The starting design is a 92-residue minibinder modelled against a glutaredoxin family protein from Alkalicoccobacillus.

Target sequence: MLITFYSKENCSLCEKGLQIIDQLKETYSFDCKIVDIYKDDELLEKYMIRIPVVLVEDKVADEGILTYDKISHVIKSLQK

Starting design: DPELDEMWVEYVLSVAEGKLPDVLERMGVEIGELDEEALEREMRRVIRTMVSQLGGRGVSSMEQLKAVLKTPEMQRLIPRLLQMIINRVLNQ

Backbone model:
């Protein structure tokens, strides 16, 4: 299972979101890819205001102010 | 509200147009190299996406929009988006 975390530098919401990813790793097994949107024009345009954005596989699980429960729900729905 | 959305797009467009000369100079691009209609079309398209995303983040008034645009984050973002747009227009 792949989780993609769209991020940028100097982002306090991104730092808080990564703490939630670390908490999810205590319960779920997944790989995490952290992507800096400022390095890709298409990602920047798509996510410029929305970051941080969490994908579980190809599905947006949560964005902005991230919550454990929203991301956990999507992980569970895709494991079955 | 479509009319309010267009007011926000026009305001952001005016801010972006004010930054355009400095961005062009830094890139070494002359105005005569650009298709003006394509430039305006791309700027409006990207700005509509930005305004939509700002609304999704809870920006709900012109006063909030103006405040957000003054933040260091937006002051760095707008020139970066202009650079992207100029490159796209040059490569068409």
């Amino acid at each position: 299972m792949l989780i993609t975390f769209y991020s940028k530098e100097n982002c306090s919401l991104c730092e808080k979101g990564l703490q939630i990813i670390d908490q999810l790793k205590e319960t779920y097994s997944f790989d995490c890819k952290i992507v800096d949107i400022y390095k890709d024009d298409e990602l920047l345009e798509k996510y410029m205001i929305r970051i941080p954005v969490v994908l579980v596989e190809d599905k947006v699980a949560d964005e902005g102010i991230l919550t454990y429960d929203k991301i956990s729900h999507v992980i569970k729905s895709l494991q079955k | 509200d479509p009319e309010l959305d267009e007011m926000w797009v026009e305001y952001v467009l005016s801010v972006a147009e004010g930054k355009l000369p400095d961005v062009l100079e830094r890139m070494g691009v002359e105005i005569g190299e650009l298709d003006e209609e394509a430039l305006e079309r791309e700027m409006r398209r990207v700005i509509r996406t930005m305004v939509s995303q700002l609304g999704g983040r809870g920006v709900s008034s012109m006063e909030q929009l103006k405040a957000v645009l003054k933040t260091p984050e937006m002051q760095r973002l707008i020139p970066r988006l202009l650079q992207m747009i100029i490159n796209r227009v040059l490569n068409q």

All structures and binding effects described here are computed rather than measured.

The binder sits on the target through helices 2 and 4. Its Thr49, Met50, Leu54, Met74, Leu77 and Leu81 cover a hydrophobic patch formed by target Leu44, Met48 and Ile49, while its Gln53, Arg57 and Arg80 hydrogen-bond to the target backbone. Salt bridges join binder Arg45 and Arg88 to target Glu45, binder Arg80 to target Asp41, and binder Glu73 to target Lys8. Each step mutates the working design, the best binder up to that point.

## Step 1: position 57

With p.Arg57Glu in helix 2, the binder is predicted to bind worse. Arginine hydrogen-bonds to the backbone of target Ile49, Arg50 and Ile51. Glutamate still touches Ile49 but cannot donate those bonds, and it brings negative charge near target Glu63. Both effects probably contribute.

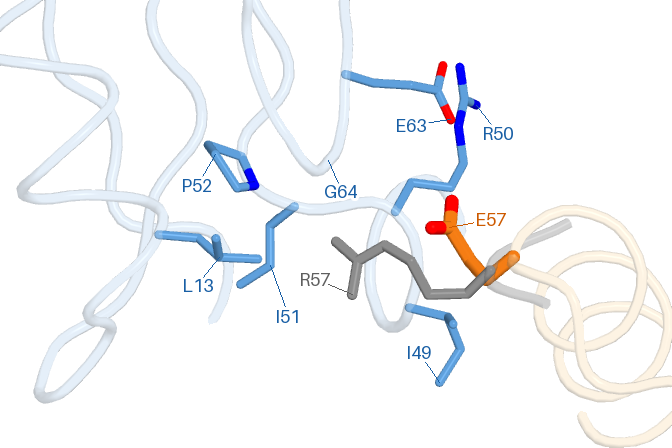
The p.Arg57Glu site, with the old side chain gray, the new one orange, and target residues including Ile49, Arg50, Ile51 and Glu63 blue. Throughout, dashed lines are the polar contacts of just the one model drawn; a bond that most other predictions lack is treated as absent in the text.

## Step 2: positions 53 and 54

Combining p.Gln53Ile and p.Leu54Pro makes predicted binding far worse. Binder Gln53 bonds to the backbone of target Glu45, Lys46 and Ile49, and binder Leu54 rests against Ile49. The variant cannot be placed reliably. Lost hydrogen bonds or a proline-distorted helix 2 could each be responsible.

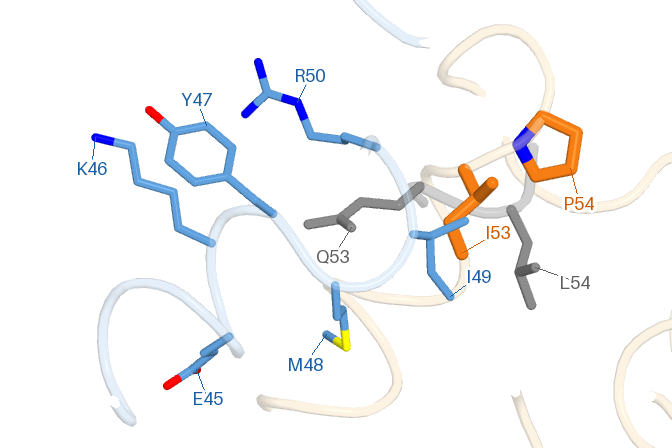
Mutations p.Gln53Ile and p.Leu54Pro, overlaid on the earlier pose near target Glu45, Lys46 and Ile49.

## Step 3: position 50

The p.Met50Ile variant is predicted to bind worse. From helix 2, methionine reaches both Met48 and Ile49 of the target; isoleucine reaches only Met48, and binder Gln53 loses its bond to target Glu45. The shorter, branched side chain appears to cover the patch less fully.

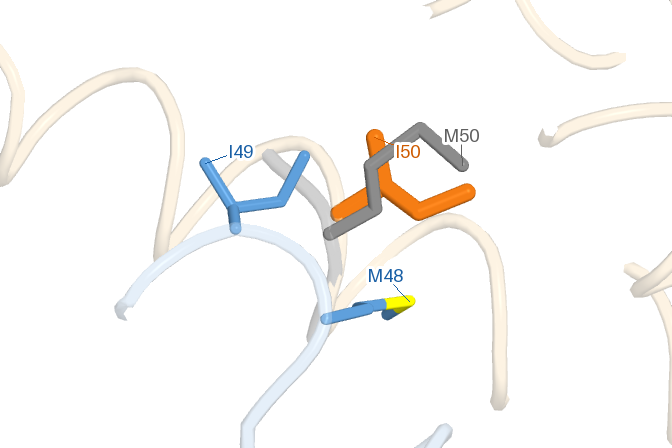
Mutation p.Met50Ile beside target Met48 and Ile49.

## Step 4: position 73

Mutation p.Glu73Trp in helix 4 leaves predicted binding about the same and is not kept. The salt bridge to target Lys8 gives way to packing against target Ile49, and binder Arg76 no longer sits near that lysine's like charge. These changes may offset one another.

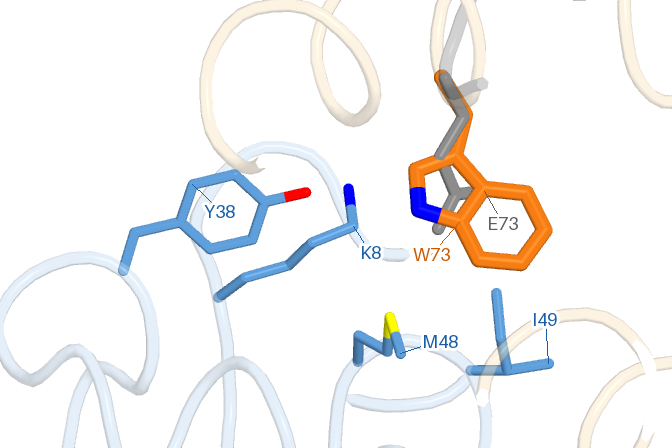
Mutation p.Glu73Trp with target Lys8, Tyr38, Met48 and Ile49.

## Step 5: positions 53 and 57

A binder carrying p.Gln53Ile and p.Arg57Trp is predicted to bind far worse. No dependable arrangement of the complex emerges. The original residues supply all of helix 2's hydrogen bonds to the target backbone, so replacing both plausibly removes its anchor.

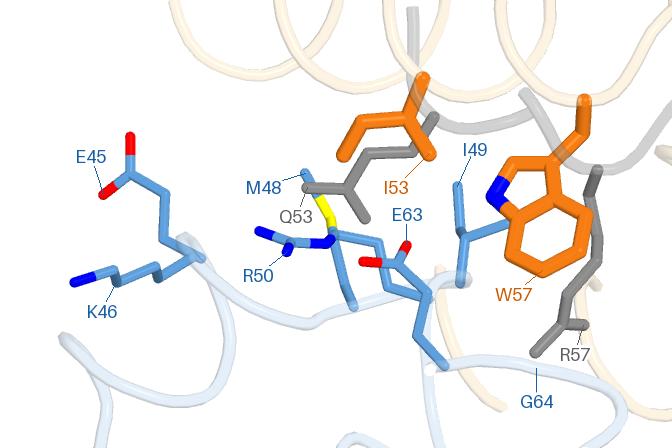
Mutations p.Gln53Ile and p.Arg57Trp near target Glu45, Lys46, Ile49 and Arg50.

## Step 6: position 77

Predicted binding is far worse after p.Leu77Gly. Leucine lies against target Met48, whereas the variant's placement is uncertain. Glycine probably leaves a gap in the hydrophobic interface and may also loosen helix 4.

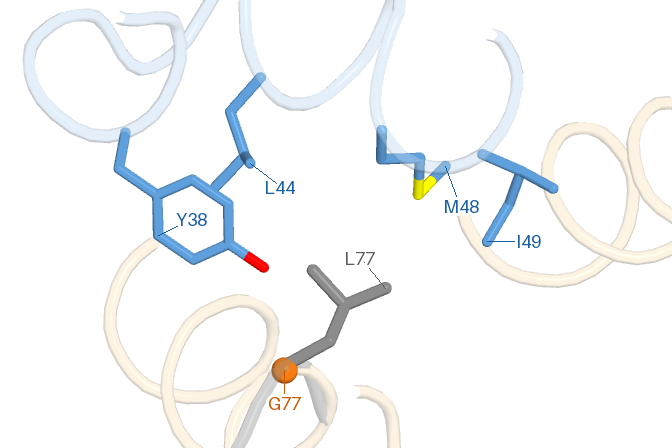
Mutation p.Leu77Gly, superimposed on the earlier pose with target Tyr38, Leu44, Met48 and Ile49.

## Step 7: position 50

With p.Met50Tyr, the design is predicted to bind worse. Tyrosine retains contact with target Met48 and Ile49, but binder Gln53 and Arg57 lose their bonds to the backbone of target Glu45 and Ile51, respectively. The rigid ring may shift how helix 2 is seated.

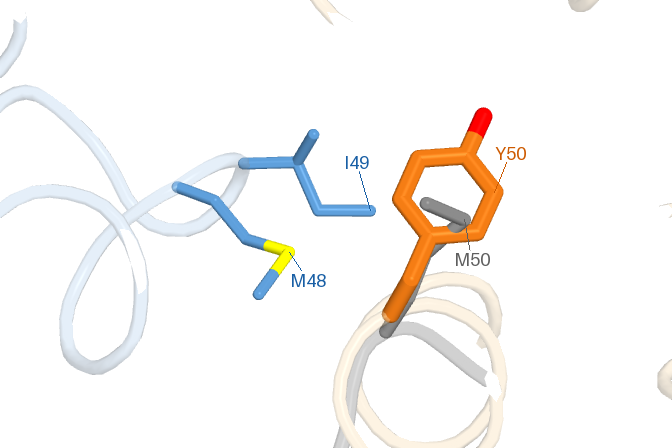
Mutation p.Met50Tyr next to target Met48 and Ile49.

## Step 8: position 84

The p.Met84Ser variant is predicted to bind about as well and is not retained. From helix 4, methionine lies against target Asp41 and Glu45; serine still touches Asp41 and hydrogen-bonds to Glu45. Binder Leu81 gains contact with that glutamate as binder Gln53 loses its bond to it, suggesting an even trade.

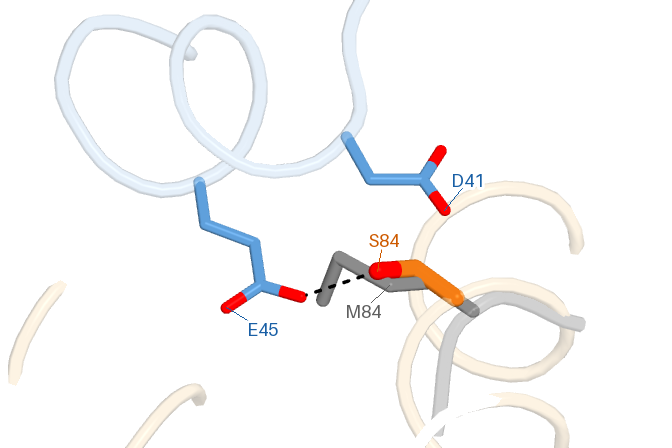
Mutation p.Met84Ser beside target Asp41 and Glu45.

## Step 9: positions 57 and 81

Together, p.Arg57Tyr and p.Leu81Phe give far worse predicted binding, with no trustworthy pose. Tyrosine is unlikely to reproduce arginine's bonds to the target backbone, and phenylalanine may crowd target Leu44 and Met48 where leucine fits. Their separate effects are unresolved.

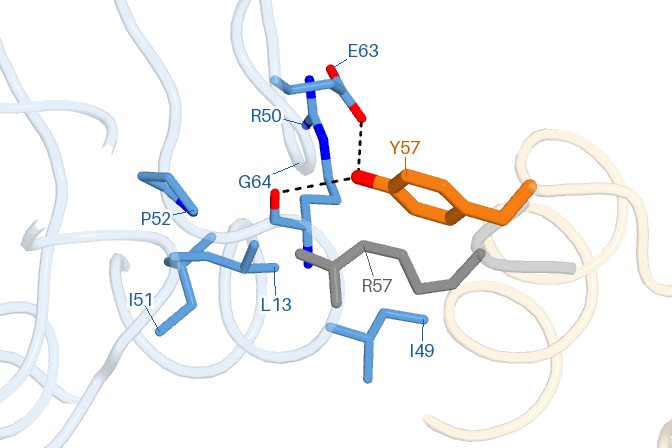
Mutation p.Arg57Tyr near target Ile49, Arg50, Ile51 and Glu63.

## Step 10: position 30

Predicted binding is essentially unchanged by p.Glu30Ser, which is not kept. Neither side chain at this loop position makes lasting contact with the target, consistent with the neutral result.

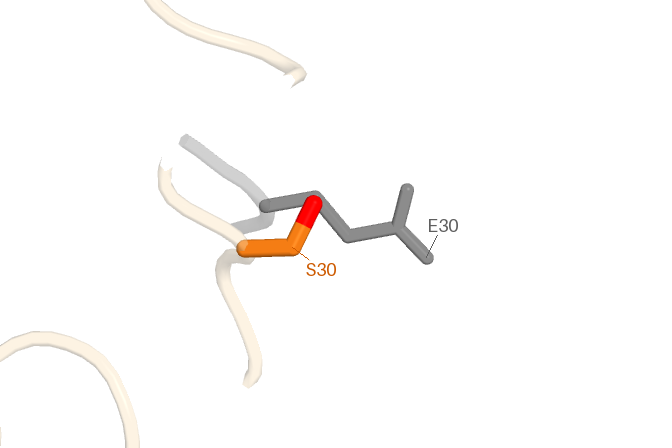
Mutation p.Glu30Ser, with no target residue close enough to draw.

## Step 11: position 76

With p.Arg76Gln in helix 4, the binder is predicted to bind better and becomes the working design. Arginine holds a positive charge near target Lys8; neutral glutamine instead rests against target Tyr38. Reduced repulsion and new packing probably account for the gain, which comes even though binder Gln53 loses its bond to target Glu45.

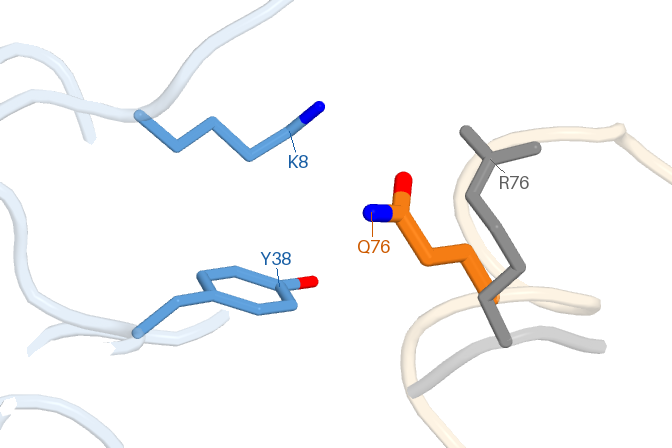
Mutation p.Arg76Gln with target Lys8 and Tyr38.

## Step 12: positions 50 and 54

Adding p.Met50Gln and p.Leu54Met makes predicted binding far worse. Both original residues touch target Ile49, and binder Met50 also meets target Met48. The variant has no well-defined placement. A polar amide may suit this greasy patch poorly, although the change at position 54 could also contribute.

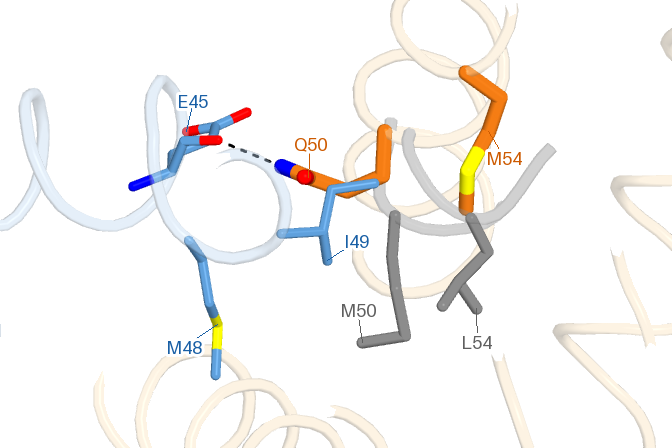
Mutations p.Met50Gln and p.Leu54Met near target Glu45, Met48 and Ile49.

## Step 13: position 45

Mutation p.Arg45Lys in helix 2 makes little difference to predicted binding and is set aside. Arginine forms a salt bridge with target Glu45, which lysine only grazes. This bridge seems dispensable, perhaps because binder Arg88 also pairs with that glutamate.

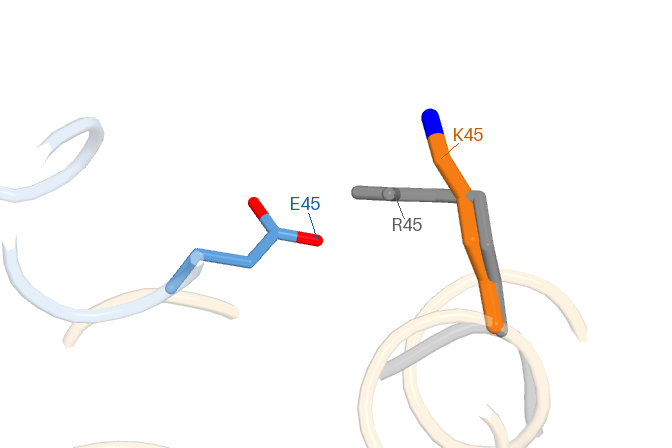
Mutation p.Arg45Lys beside target Glu45.

## Step 14: position 84

The p.Met84Arg variant is predicted to bind far worse. Arginine forms a salt bridge with target Asp41 and trades methionine's contact with target Glu45 for one with Leu44. Elsewhere, binder Arg57 loses its packing against target Ile49 and Arg50 and its bond to the Arg50 backbone. The local gain may therefore come at the cost of unseating helix 2.

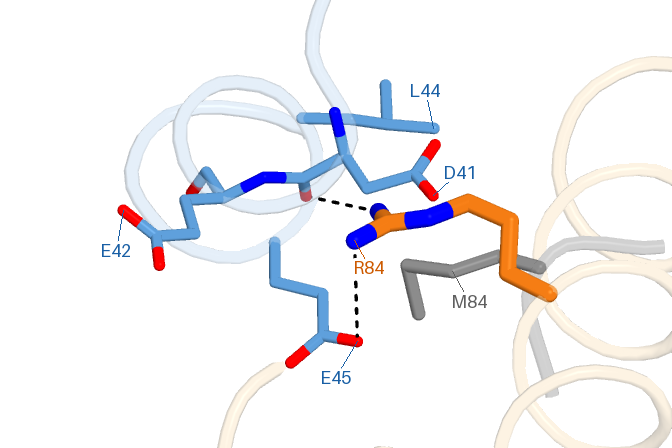
Mutation p.Met84Arg with target Asp41, Glu42, Leu44 and Glu45.

## Step 15: position 77

After p.Leu77Phe, the design is predicted to bind far worse. Leucine sits against target Met48, but the variant cannot be positioned with confidence. The ring may be too bulky; together with the glycine result, this suggests a narrow tolerance for size.

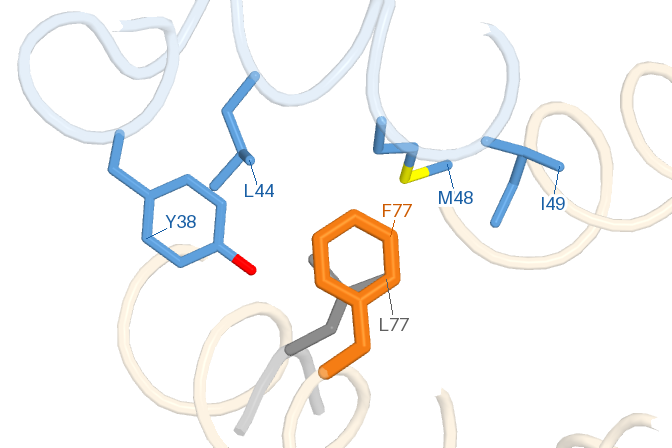
Mutation p.Leu77Phe near target Tyr38, Leu44, Met48 and Ile49.

## Step 16: positions 8 and 35

A binder carrying p.Trp8Met in helix 1 and p.Asp35Ser in a loop is predicted to bind better, and both mutations enter the working design. Neither position touches the target consistently, before or after. Binder Gln53 regains its bond to target Glu45, but the contacts do not explain how the gain arises or which mutation matters.

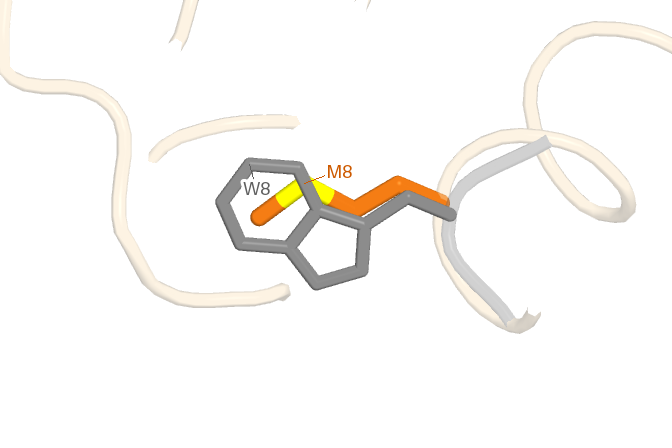
Mutation p.Trp8Met, with no target residue near enough to show.

## Step 17: position 73

Predicted binding is better with p.Glu73Asp, which is carried forward. In the working design, glutamate touches target Lys8 but no longer forms the salt bridge seen at the start. Aspartate makes that bridge, probably because its shorter side chain places the carboxylate more suitably.

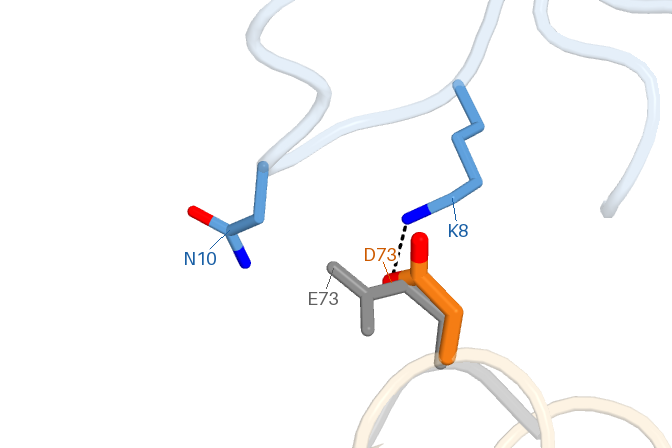
Mutation p.Glu73Asp beside target Lys8 and Asn10.

## Step 18: position 53

With p.Gln53Asp, the binder is predicted to bind worse. Aspartate still touches target Ile49 and Arg50 but lacks glutamine's bonds to the backbone of target Glu45, Lys46 and Ile49. Binder Met50 also loses contact with target Met48 and Ile49, and binder Leu77 with Met48. Glutamine's longer, hydrogen-donating side chain thus appears to support the surrounding packing.

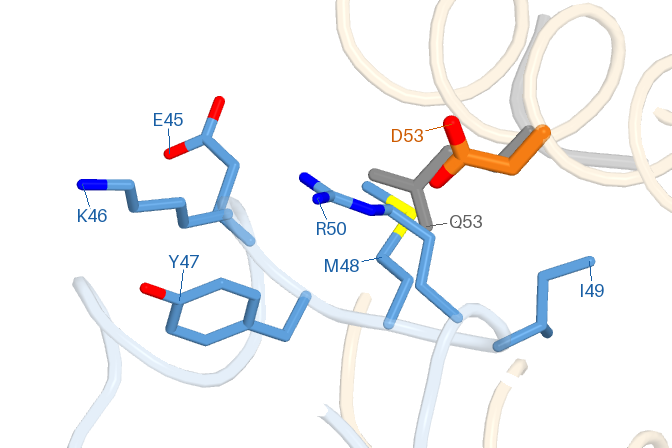
Mutation p.Gln53Asp with target Glu45 through Arg50.

## The final design

The best design carries p.Trp8Met, p.Asp35Ser, p.Glu73Asp and p.Arg76Gln. It is predicted to bind far better than the starting design, and its interface is modelled with confidence.

Final sequence: DPELDEMMVEYVLSVAEGKLPDVLERMGVEIGELSEEALEREMRRVIRTMVSQLGGRGVSSMEQLKAVLKTPDMQQLIPRLLQMIINRVLNQ

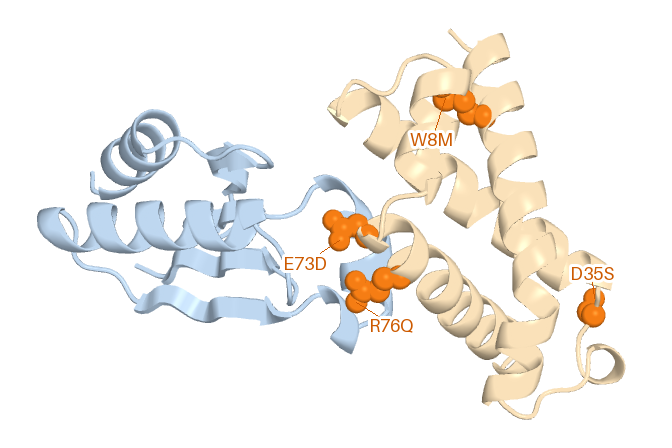
The final complex, with the target pale blue, the binder pale orange and side chains that differ from the start as orange spheres.

## What the target favors

The predictions favor closely fitted, nonaromatic hydrophobic side chains over target Leu44, Met48 and Ile49. Methionine at binder position 50 and leucine at 77 outperform the alternatives tried, with binder Leu54, Met74 and Leu81 packing alongside. Beside this patch, they favor long hydrogen-bond donors, binder Gln53 and Arg57, that reach the target backbone. Binder Arg80 and Arg88 pair with target Asp41 and Glu45, though neither is varied.

Near target Lys8 and Tyr38, the predictions prefer aspartate at binder position 73 and neutral glutamine at 76. They tolerate lysine at binder position 45 and serine at 84. They disfavor acidic residues at 53 or 57, isoleucine or tyrosine at 50, glycine or phenylalanine at 77, and arginine at 84, despite its added salt bridge.